# Fitting a helical minibinder to a thioredoxin domain-containing protein

How do you hold on to a surface where small hydrophobic patches sit among acids, bases and amides? A binder has to cover the nonpolar parts without stranding polar groups that were content in water. That is the problem at this site on a thioredoxin domain-containing protein from Neocallimastigaceae, approached here with a 63-residue minibinder. All structures and binding outcomes below are computed, not measured.

Target: MKTVQLYDIPKFDQIIEEQVATGNPVFTVFLSDIDPETSQYWCPDCVQADPYIRKAVGSIDNAILVECFVGPKSGYKNVPTHPYRVHPKVQLKAIPTIMLWNKDGLVKSLIIETIEQCEMLDEFVKSIN

Starting binder: QQEREPSPKELARDERSLRFAFENFGDEYKDRFYNYYVRKAGSPKYQAVFDRVYAEYLAKAAQ

Computed backbone of the complex, before any changes:
């Protein structure tokens, strides 16, 4: 599994286009930032989901995982103009959320705020065809 | 420094996630989960869950 960490939100479209051009499966996961002082996501659902995401996507040969960090809590929570919330394809409603992309754009998405949703990840990643 | 008690749902959720991480990744998430669940809550209940699940992992790894 190749992992790309994307903090620079304006580069999102460019990075996705570059990754899908490889012909490999491309997943984006939208996450809170990791606070460097605590080494933790500020969103508890992201802490919970992290091992589930890694296991599921890591089971897919040549998968590319783009970690899309939404920034600090103050710039995301209750901010309806956040770039990922207003992005025409992403239209982010919750973190963490995982999405599958191909050269034609967004294929499907899954909100993974709960353990039950995290347990759906294995099926989500295997149905890329 | 007032730490709230975890709800029963939070405790069960955190135990389930912790167990999943140890089962699939060994102790790679140990420090992250300890810092997040145990330190943040400051609750003996989080400490007890972490210690039990980690001890179970160590016992399996010794086999």
């Amino acid at each position: 599994m190749k992992t790309v960490q994307l903090y620079d939100i304006p580069k999102f479209d460019q990075i996705i286009e570059e990754q899908v051009a490889t012909g490999n499966p491309v997943f984006t996961v939208f996450l809170s930032d990791i606070d460097p002082e605590t080494s933790q996501y500020w969103c508890p659902d992201c802490v919970q989901a992290d091992p589930y995401i890694r296991k599921a996507v890591g089971s897919i040969d040549n998968a590319i995982l783009v970690e899309c960090f939404v920034g600090p809590k103050s710039g995301y929570k209750n901010v309806p103009t956040h770039p990922y919330r207003v992005h025409p394809k992403v239209q982010l409603k919750a973190i963490p959320t995982i999405m599958l992309w191909n050269k034609d754009g967004l294929v499907k998405s899954l909100i993974i705020e709960t353990i039950e949703q995290c347990e759906m990840l294995d099926e989500f990643v295997k149905s890329i065809n | 420094q007032q730490e709230r008690e975890p709800s029963p749902k939070e405790l069960a959720r955190d135990e389930r996630s912790l167990r999943f991480a140890f089962e699939n990744f060994g102790d790679e998430y140990k420090d992250r989960f300890y810092n997040y669940y145990v330190r943040k809550a400051g609750s003996p209940k989080y400490q007890a869950v972490f210690d039990r699940v980690y001890a179970e992992y160590l016992a399996k790894a010794a086999q």

The binder's first helix lies against target Q48, P51, Y52, K55 and I115. Its second meets target Q40, P44, V47, D50, P51 and R54. Each trial mutates the baseline, meaning the best binder so far, and is compared with it.

## Trial 1: Y29F

Here's what Y29F does to this binder: it lowers predicted affinity. Binder Y29, on helix 2, rests against target D50 and P51 and hydrogen bonds to D50. Phenylalanine keeps the ring contacts and adds one with target R54, but has no hydroxyl to offer the carboxylate. That missing bond is the likely cost, though binder R32 also ends up near the like charge of target R54.

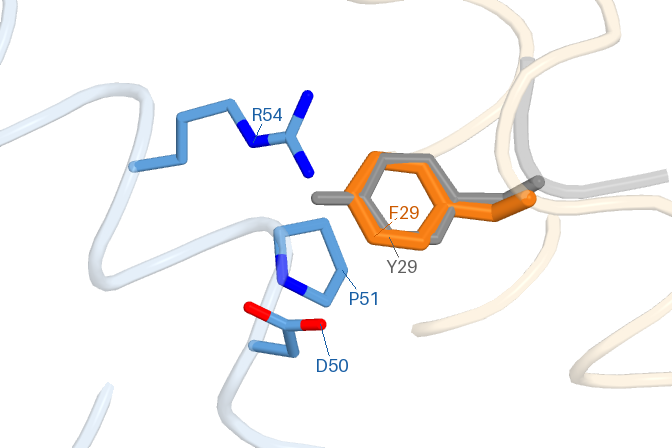
Y29F beside target D50, P51 and R54, with the old side chain gray, the new one orange and target residues blue. Throughout, dashed lines are the polar contacts of just the one model drawn; the description keeps to bonds found in a majority of the models.

## Trial 2: F25M + K30R

If F25M + K30R is introduced, binding is predicted to weaken sharply. Binder F25, on helix 1, covers target P51, R54 and K55, while K30, on helix 2, makes no lasting contact. The variant cannot be placed reliably on the target. Losing the ring is the natural suspect, but this pair alone cannot show that.

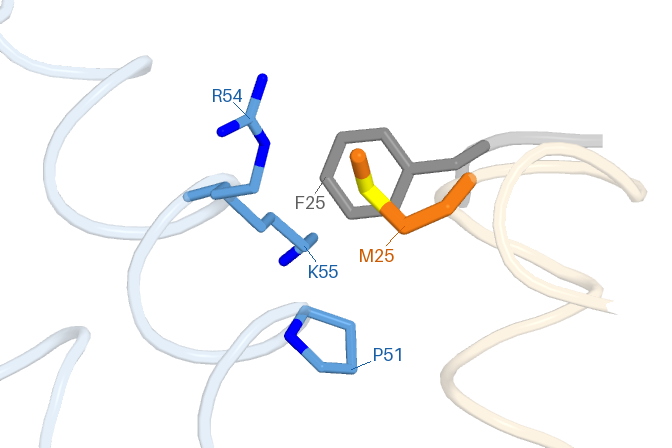
F25M with target P51, R54 and K55.

## Trial 3: A21Y

If the binder undergoes A21Y, the complex is expected to form far less readily. Binder A21, on helix 1, puts its methyl group directly against target P51. With tyrosine there, no trustworthy binding mode emerges. Presumably the helices approach too closely here to fit a ring.

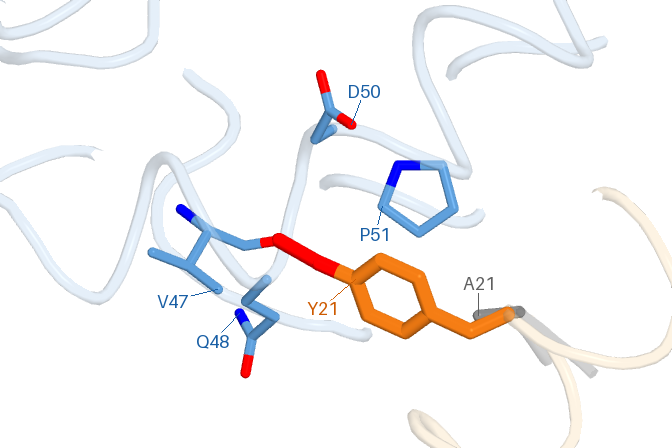
A21Y with target V47, Q48, D50 and P51.

## Trial 4: F25I

The modelled grip of the F25I variant loosens greatly, and its position on the target becomes uncertain. Isoleucine is hydrophobic, but it branches near the backbone and is less comfortable in a helix. It probably cannot replace a flat ring spanning target P51 and the aliphatic stems of R54 and K55.

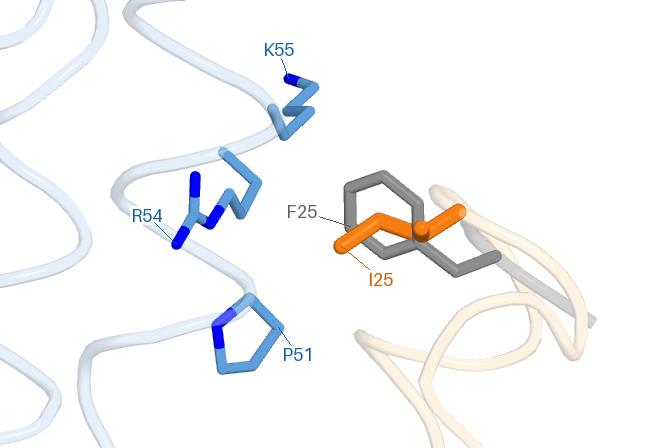
F25I with target P51, R54 and K55.

## Trial 5: F25M

With F25M alone, predicted affinity falls steeply. Again there is no dependable docking, so K30R is not needed to explain trial 2. Methionine has reach, but its flexible chain seems a poor substitute for a broad, rigid face over target P51.

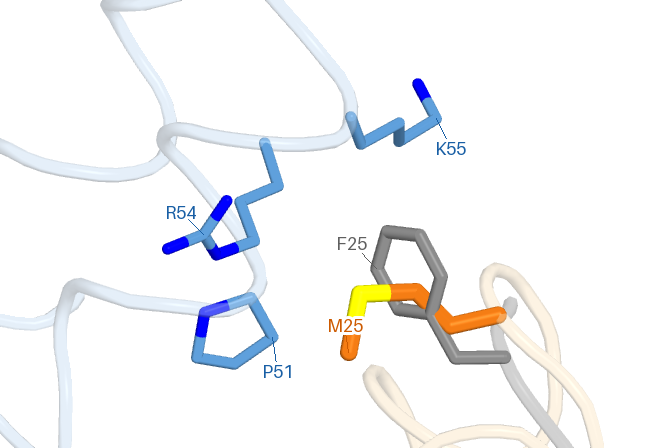
F25M with target P51, R54 and K55.

## Trial 6: F25L

Here's the effect of F25L: it lowers computed affinity, though less drastically. Leucine still touches target P51, R54 and K55, but its neighbors rearrange. Binder E28 loses its salt bridge to target R54, and binder Y29 loses both its hydrogen bond to target D50 and its contact with P51. New contacts, including a hydrogen bond from binder R32 to target Y41, apparently do not compensate.

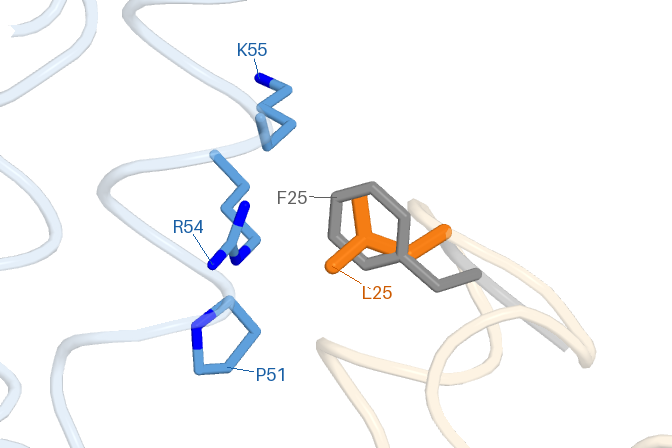
F25L with target P51, R54 and K55.

## Trial 7: Y29H + F33I

Introduce Y29H + F33I, and binding is expected to become much weaker. Both positions are on helix 2, where Y29 bonds to target D50 and F33 lies against target V47 and P51. No convincing complex results. Histidine may be too short to reach the carboxylate, and isoleucine removes an aromatic face, but the effects cannot be separated.

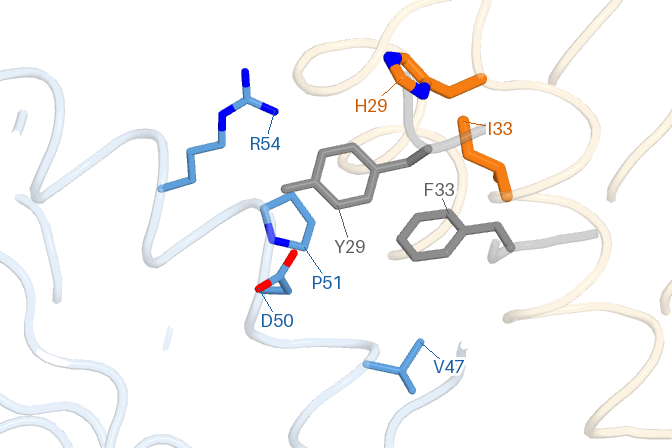
Y29H + F33I, overlaid on the baseline's pose, with target V47, D50, P51 and R54.

## Trial 8: D14F + L18M

After D14F + L18M, the complex is predicted to form more readily. Neither helix 1 position holds a contact with the target, before or after. The changes appear on helix 2: binder Y37 meets target V47 and binder K40 meets target T38, while binder F33 leaves the interface and R32 loses a backbone hydrogen bond to target Q40. The effect looks indirect, and neither mutation can take the credit alone. This pair enters the baseline.

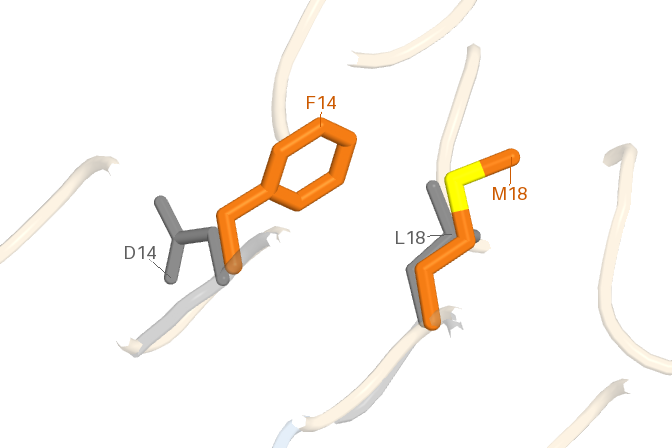
D14F + L18M, with no target residue near enough to draw.

## Trial 9: Y37L

The predicted grip of the Y37L variant neither tightens nor loosens. Leucine gives up the tyrosine's helix 2 contact with target V47, and binder K40 leaves target T38. Meanwhile, binder N35 gains a hydrogen bond to the backbone of T38. This edge of the interface seems able to trade contacts. The baseline keeps Y37.

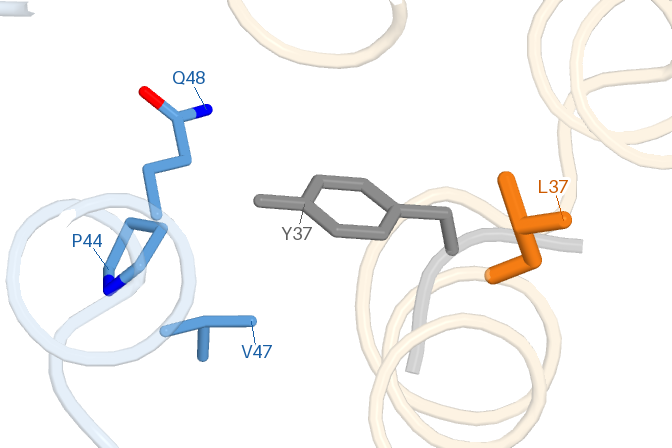
Y37L with target P44, V47 and Q48.

## Trial 10: F25L

F25L now modifies the updated baseline, and modelled affinity falls. Leucine reaches target P51 and K55 but no longer R54, which binder Y29 touches instead. A new hydrogen bond from binder S17 to the backbone of target Q48 does not rescue it. Leucine disappoints in both backgrounds, suggesting that it covers this patch less well than the ring.

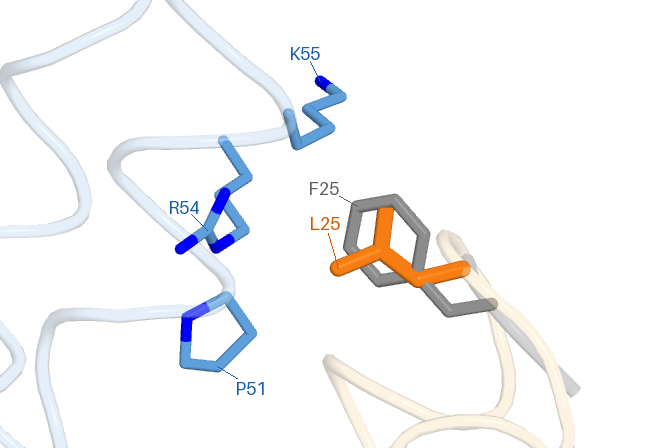
F25L with target P51, R54 and K55.

## Trial 11: Y29A

Here's what Y29A does: it greatly reduces predicted affinity. Alanine supplies neither the hydrogen bond to target D50 nor the contact with P51, and the binder shifts on the target. Binder R13 leaves target I115, and binder Y36 leaves target V47. Set beside the milder Y29F result on the starting design, this suggests that the ring seats the binder and the hydroxyl adds to its hold.

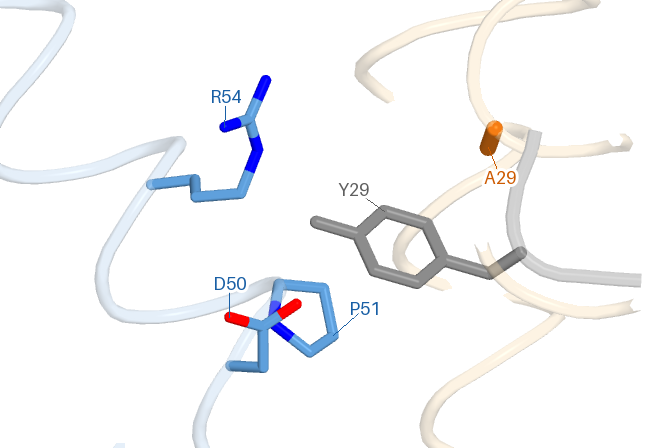
Y29A with target D50, P51 and R54.

## Trial 12: Y29R + Y36F

If Y29R + Y36F is introduced, computed binding weakens severely, leaving no credible pose. Arginine could in principle pair with target D50, but it removes the ring and brings positive charge near target R54. Y36F takes the hydroxyl off a helix 2 residue lying against target Q40, P44 and V47. Earlier trials point toward position 29, although Y36F is not tested alone.

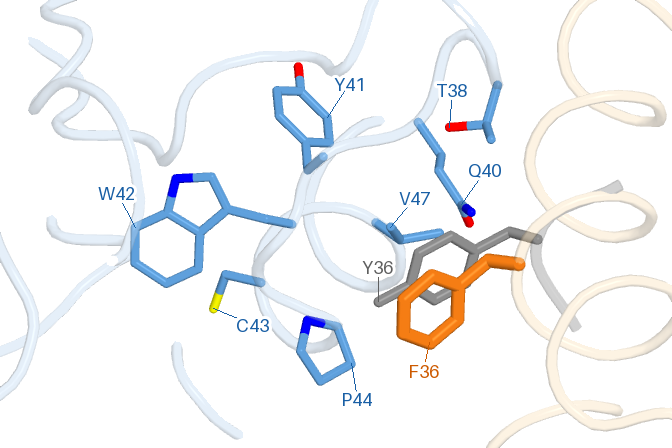
Y36F with target T38, Q40, P44, V47 and their neighbors.

## Trial 13: A41I

If the binder undergoes A41I, the complex is expected to form more readily. This helix 2 position stays clear of the target with either side chain. Next door, however, binder K40 gains a salt bridge to target D35. Binder S17 also bonds to the backbone of target Q48, and binder Y29 settles against target D50. Isoleucine may adjust the binder's internal packing, though the contacts cannot confirm that. A41I joins the baseline.

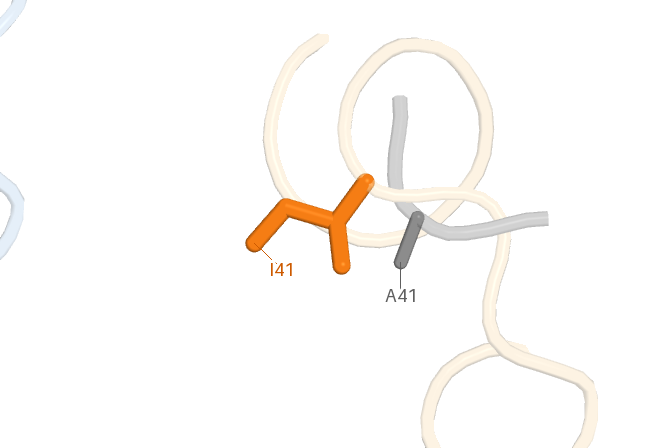
A41I, with no target residue near enough to draw.

## Trial 14: F25Y

The F25Y variant's grip is predicted to loosen. Tyrosine keeps the contacts with target P51, R54 and K55 and even adds hydrogen bonding to the target backbone there, so the contacts do not explain the loss. Perhaps stripping water from the hydroxyl costs more than the bonding returns.

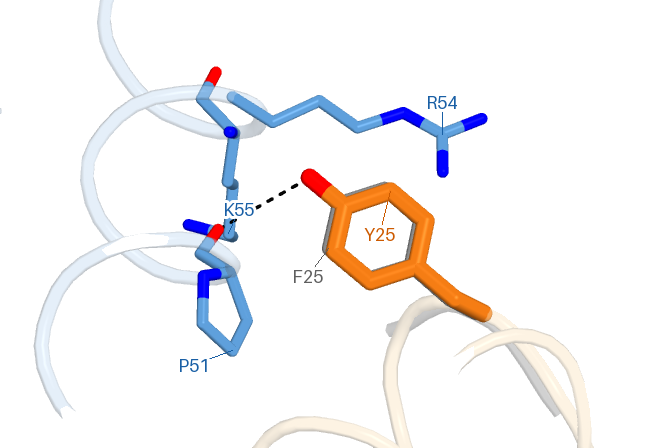
F25Y with target P51, R54 and K55.

## Trial 15: Y29V + F33R

With Y29V + F33R, expected affinity drops a long way, and the binder finds no reliable placement. Valine lacks the ring and hydroxyl that engage target D50 and P51. F33 is no longer in steady contact with the target, but a charge there could disturb the binder's own packing. Either mutation could contribute.

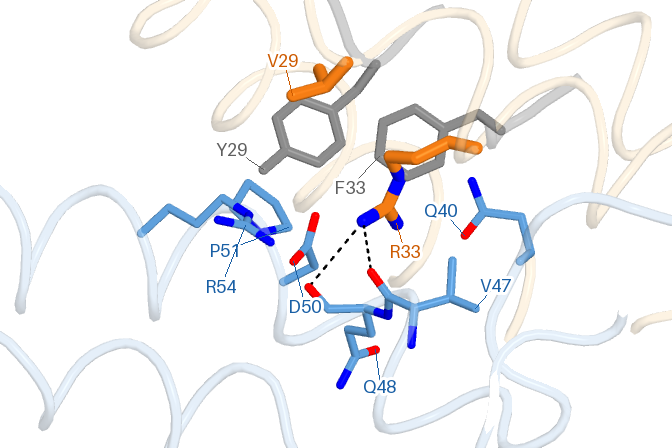
Y29V + F33R with target Q40, V47, Q48, D50, P51 and R54.

## Trial 16: R32Q

Here's the result of R32Q: predicted affinity stays about the same. Binder R32, on helix 2, touches target Q40 and forms a salt bridge with target D50. Glutamine keeps the Q40 contact, hydrogen bonds to D50 and adds a contact with V47, while binder S17 loses its bond to target Q48. A neutral donor seems to serve as well as a charge here. The baseline keeps R32.

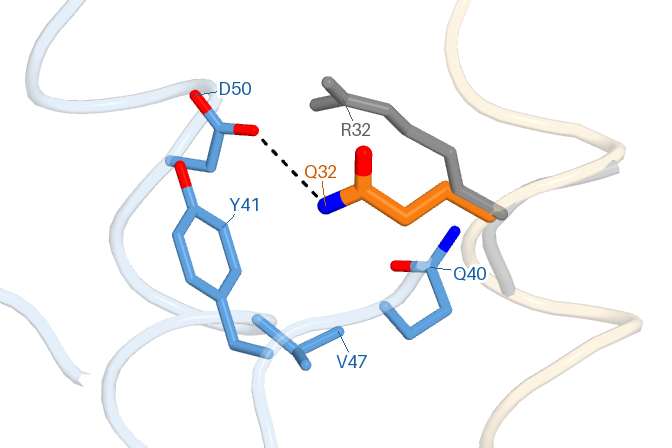
R32Q with target Q40, Y41, V47 and D50.

## Trial 17: F14D

If F14D restores the original aspartate, binding is predicted to improve greatly. Phenylalanine makes no lasting target contact, and aspartate only grazes target Q48. The salt bridges from binder R16 to target E116 and binder R32 to target D50 actually disappear, so contacts do not account for the gain. Aspartate may simply suit this spot on helix 1 better than a hydrophobic ring. The result hints that L18M was the useful half of trial 8, though it is never tested alone. F14D is carried forward.

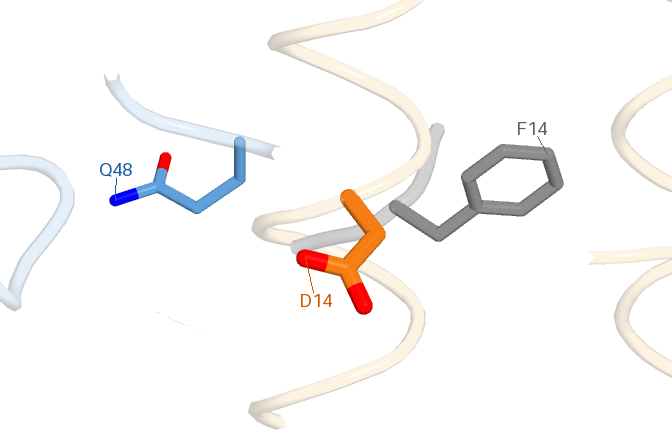
F14D with target Q48.

## Trial 18: D14F + F25D

After D14F + F25D, the modelled complex forms far less readily, with no well-defined binding mode. D14F undoes the previous gain, while F25D replaces the ring over target P51 with a small, charged group. Target R54 and K55 might look inviting for an acid, but F25 probably relies on their nonpolar stems. Both mutations plausibly hurt.

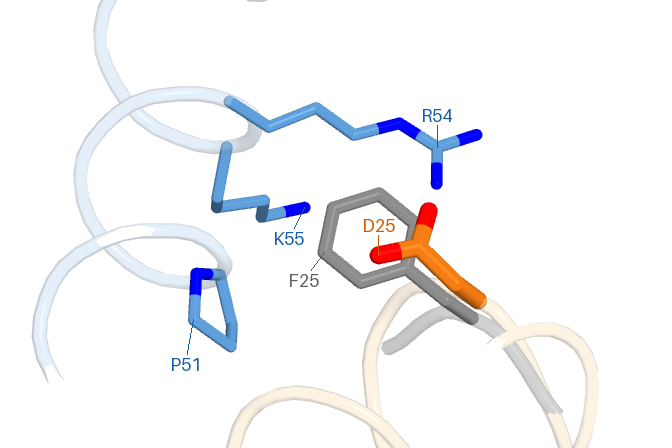
D14F + F25D, overlaid on the baseline's pose, with target P51, R54 and K55.

## The resulting binder

The best design is the one from trial 17, which differs from the start by L18M + A41I. Its predicted binding is far better, with a confidently modelled interface, although neither mutated residue contacts the target.

Final binder: QQEREPSPKELARDERSMRFAFENFGDEYKDRFYNYYVRKIGSPKYQAVFDRVYAEYLAKAAQ

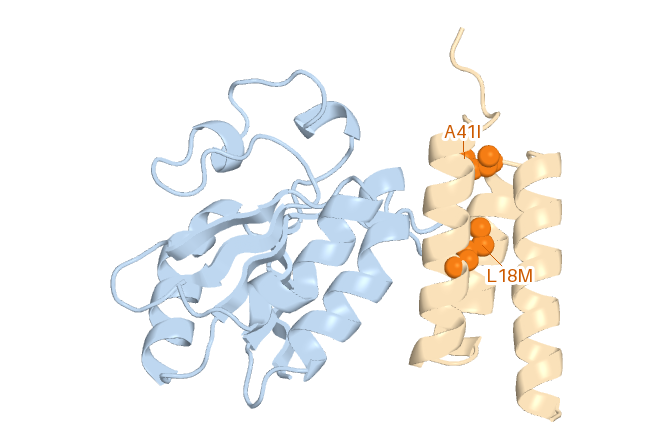
The whole final complex, with the target pale blue, the binder pale orange and side chains that differ from the start as orange spheres.

## What this target wants

The predictions favor a close, largely aromatic fit around target P51. On the binder, that means phenylalanine at 25 to span target P51, R54 and K55, tyrosine at 29 to supply a ring and a hydrogen bond to target D50, and a small residue such as alanine at 21. Binder F20 completes the cluster, though it is never varied.

Around that center, the final model pairs binder R13, R16, E28 and K40 with target D45, E119, R54 and D35, respectively, and binder S17 bonds to the backbone of target Q48. These residues are also untested by mutation. Binder position 32 accepts arginine or glutamine, and 37 accepts tyrosine or leucine. Away from the main contacts, the favored combination is D14, M18 and I41.

The predictions argue against bulk at 21, an aliphatic chain or extra hydroxyl at 25, losing the tyrosine at 29, and phenylalanine at 14.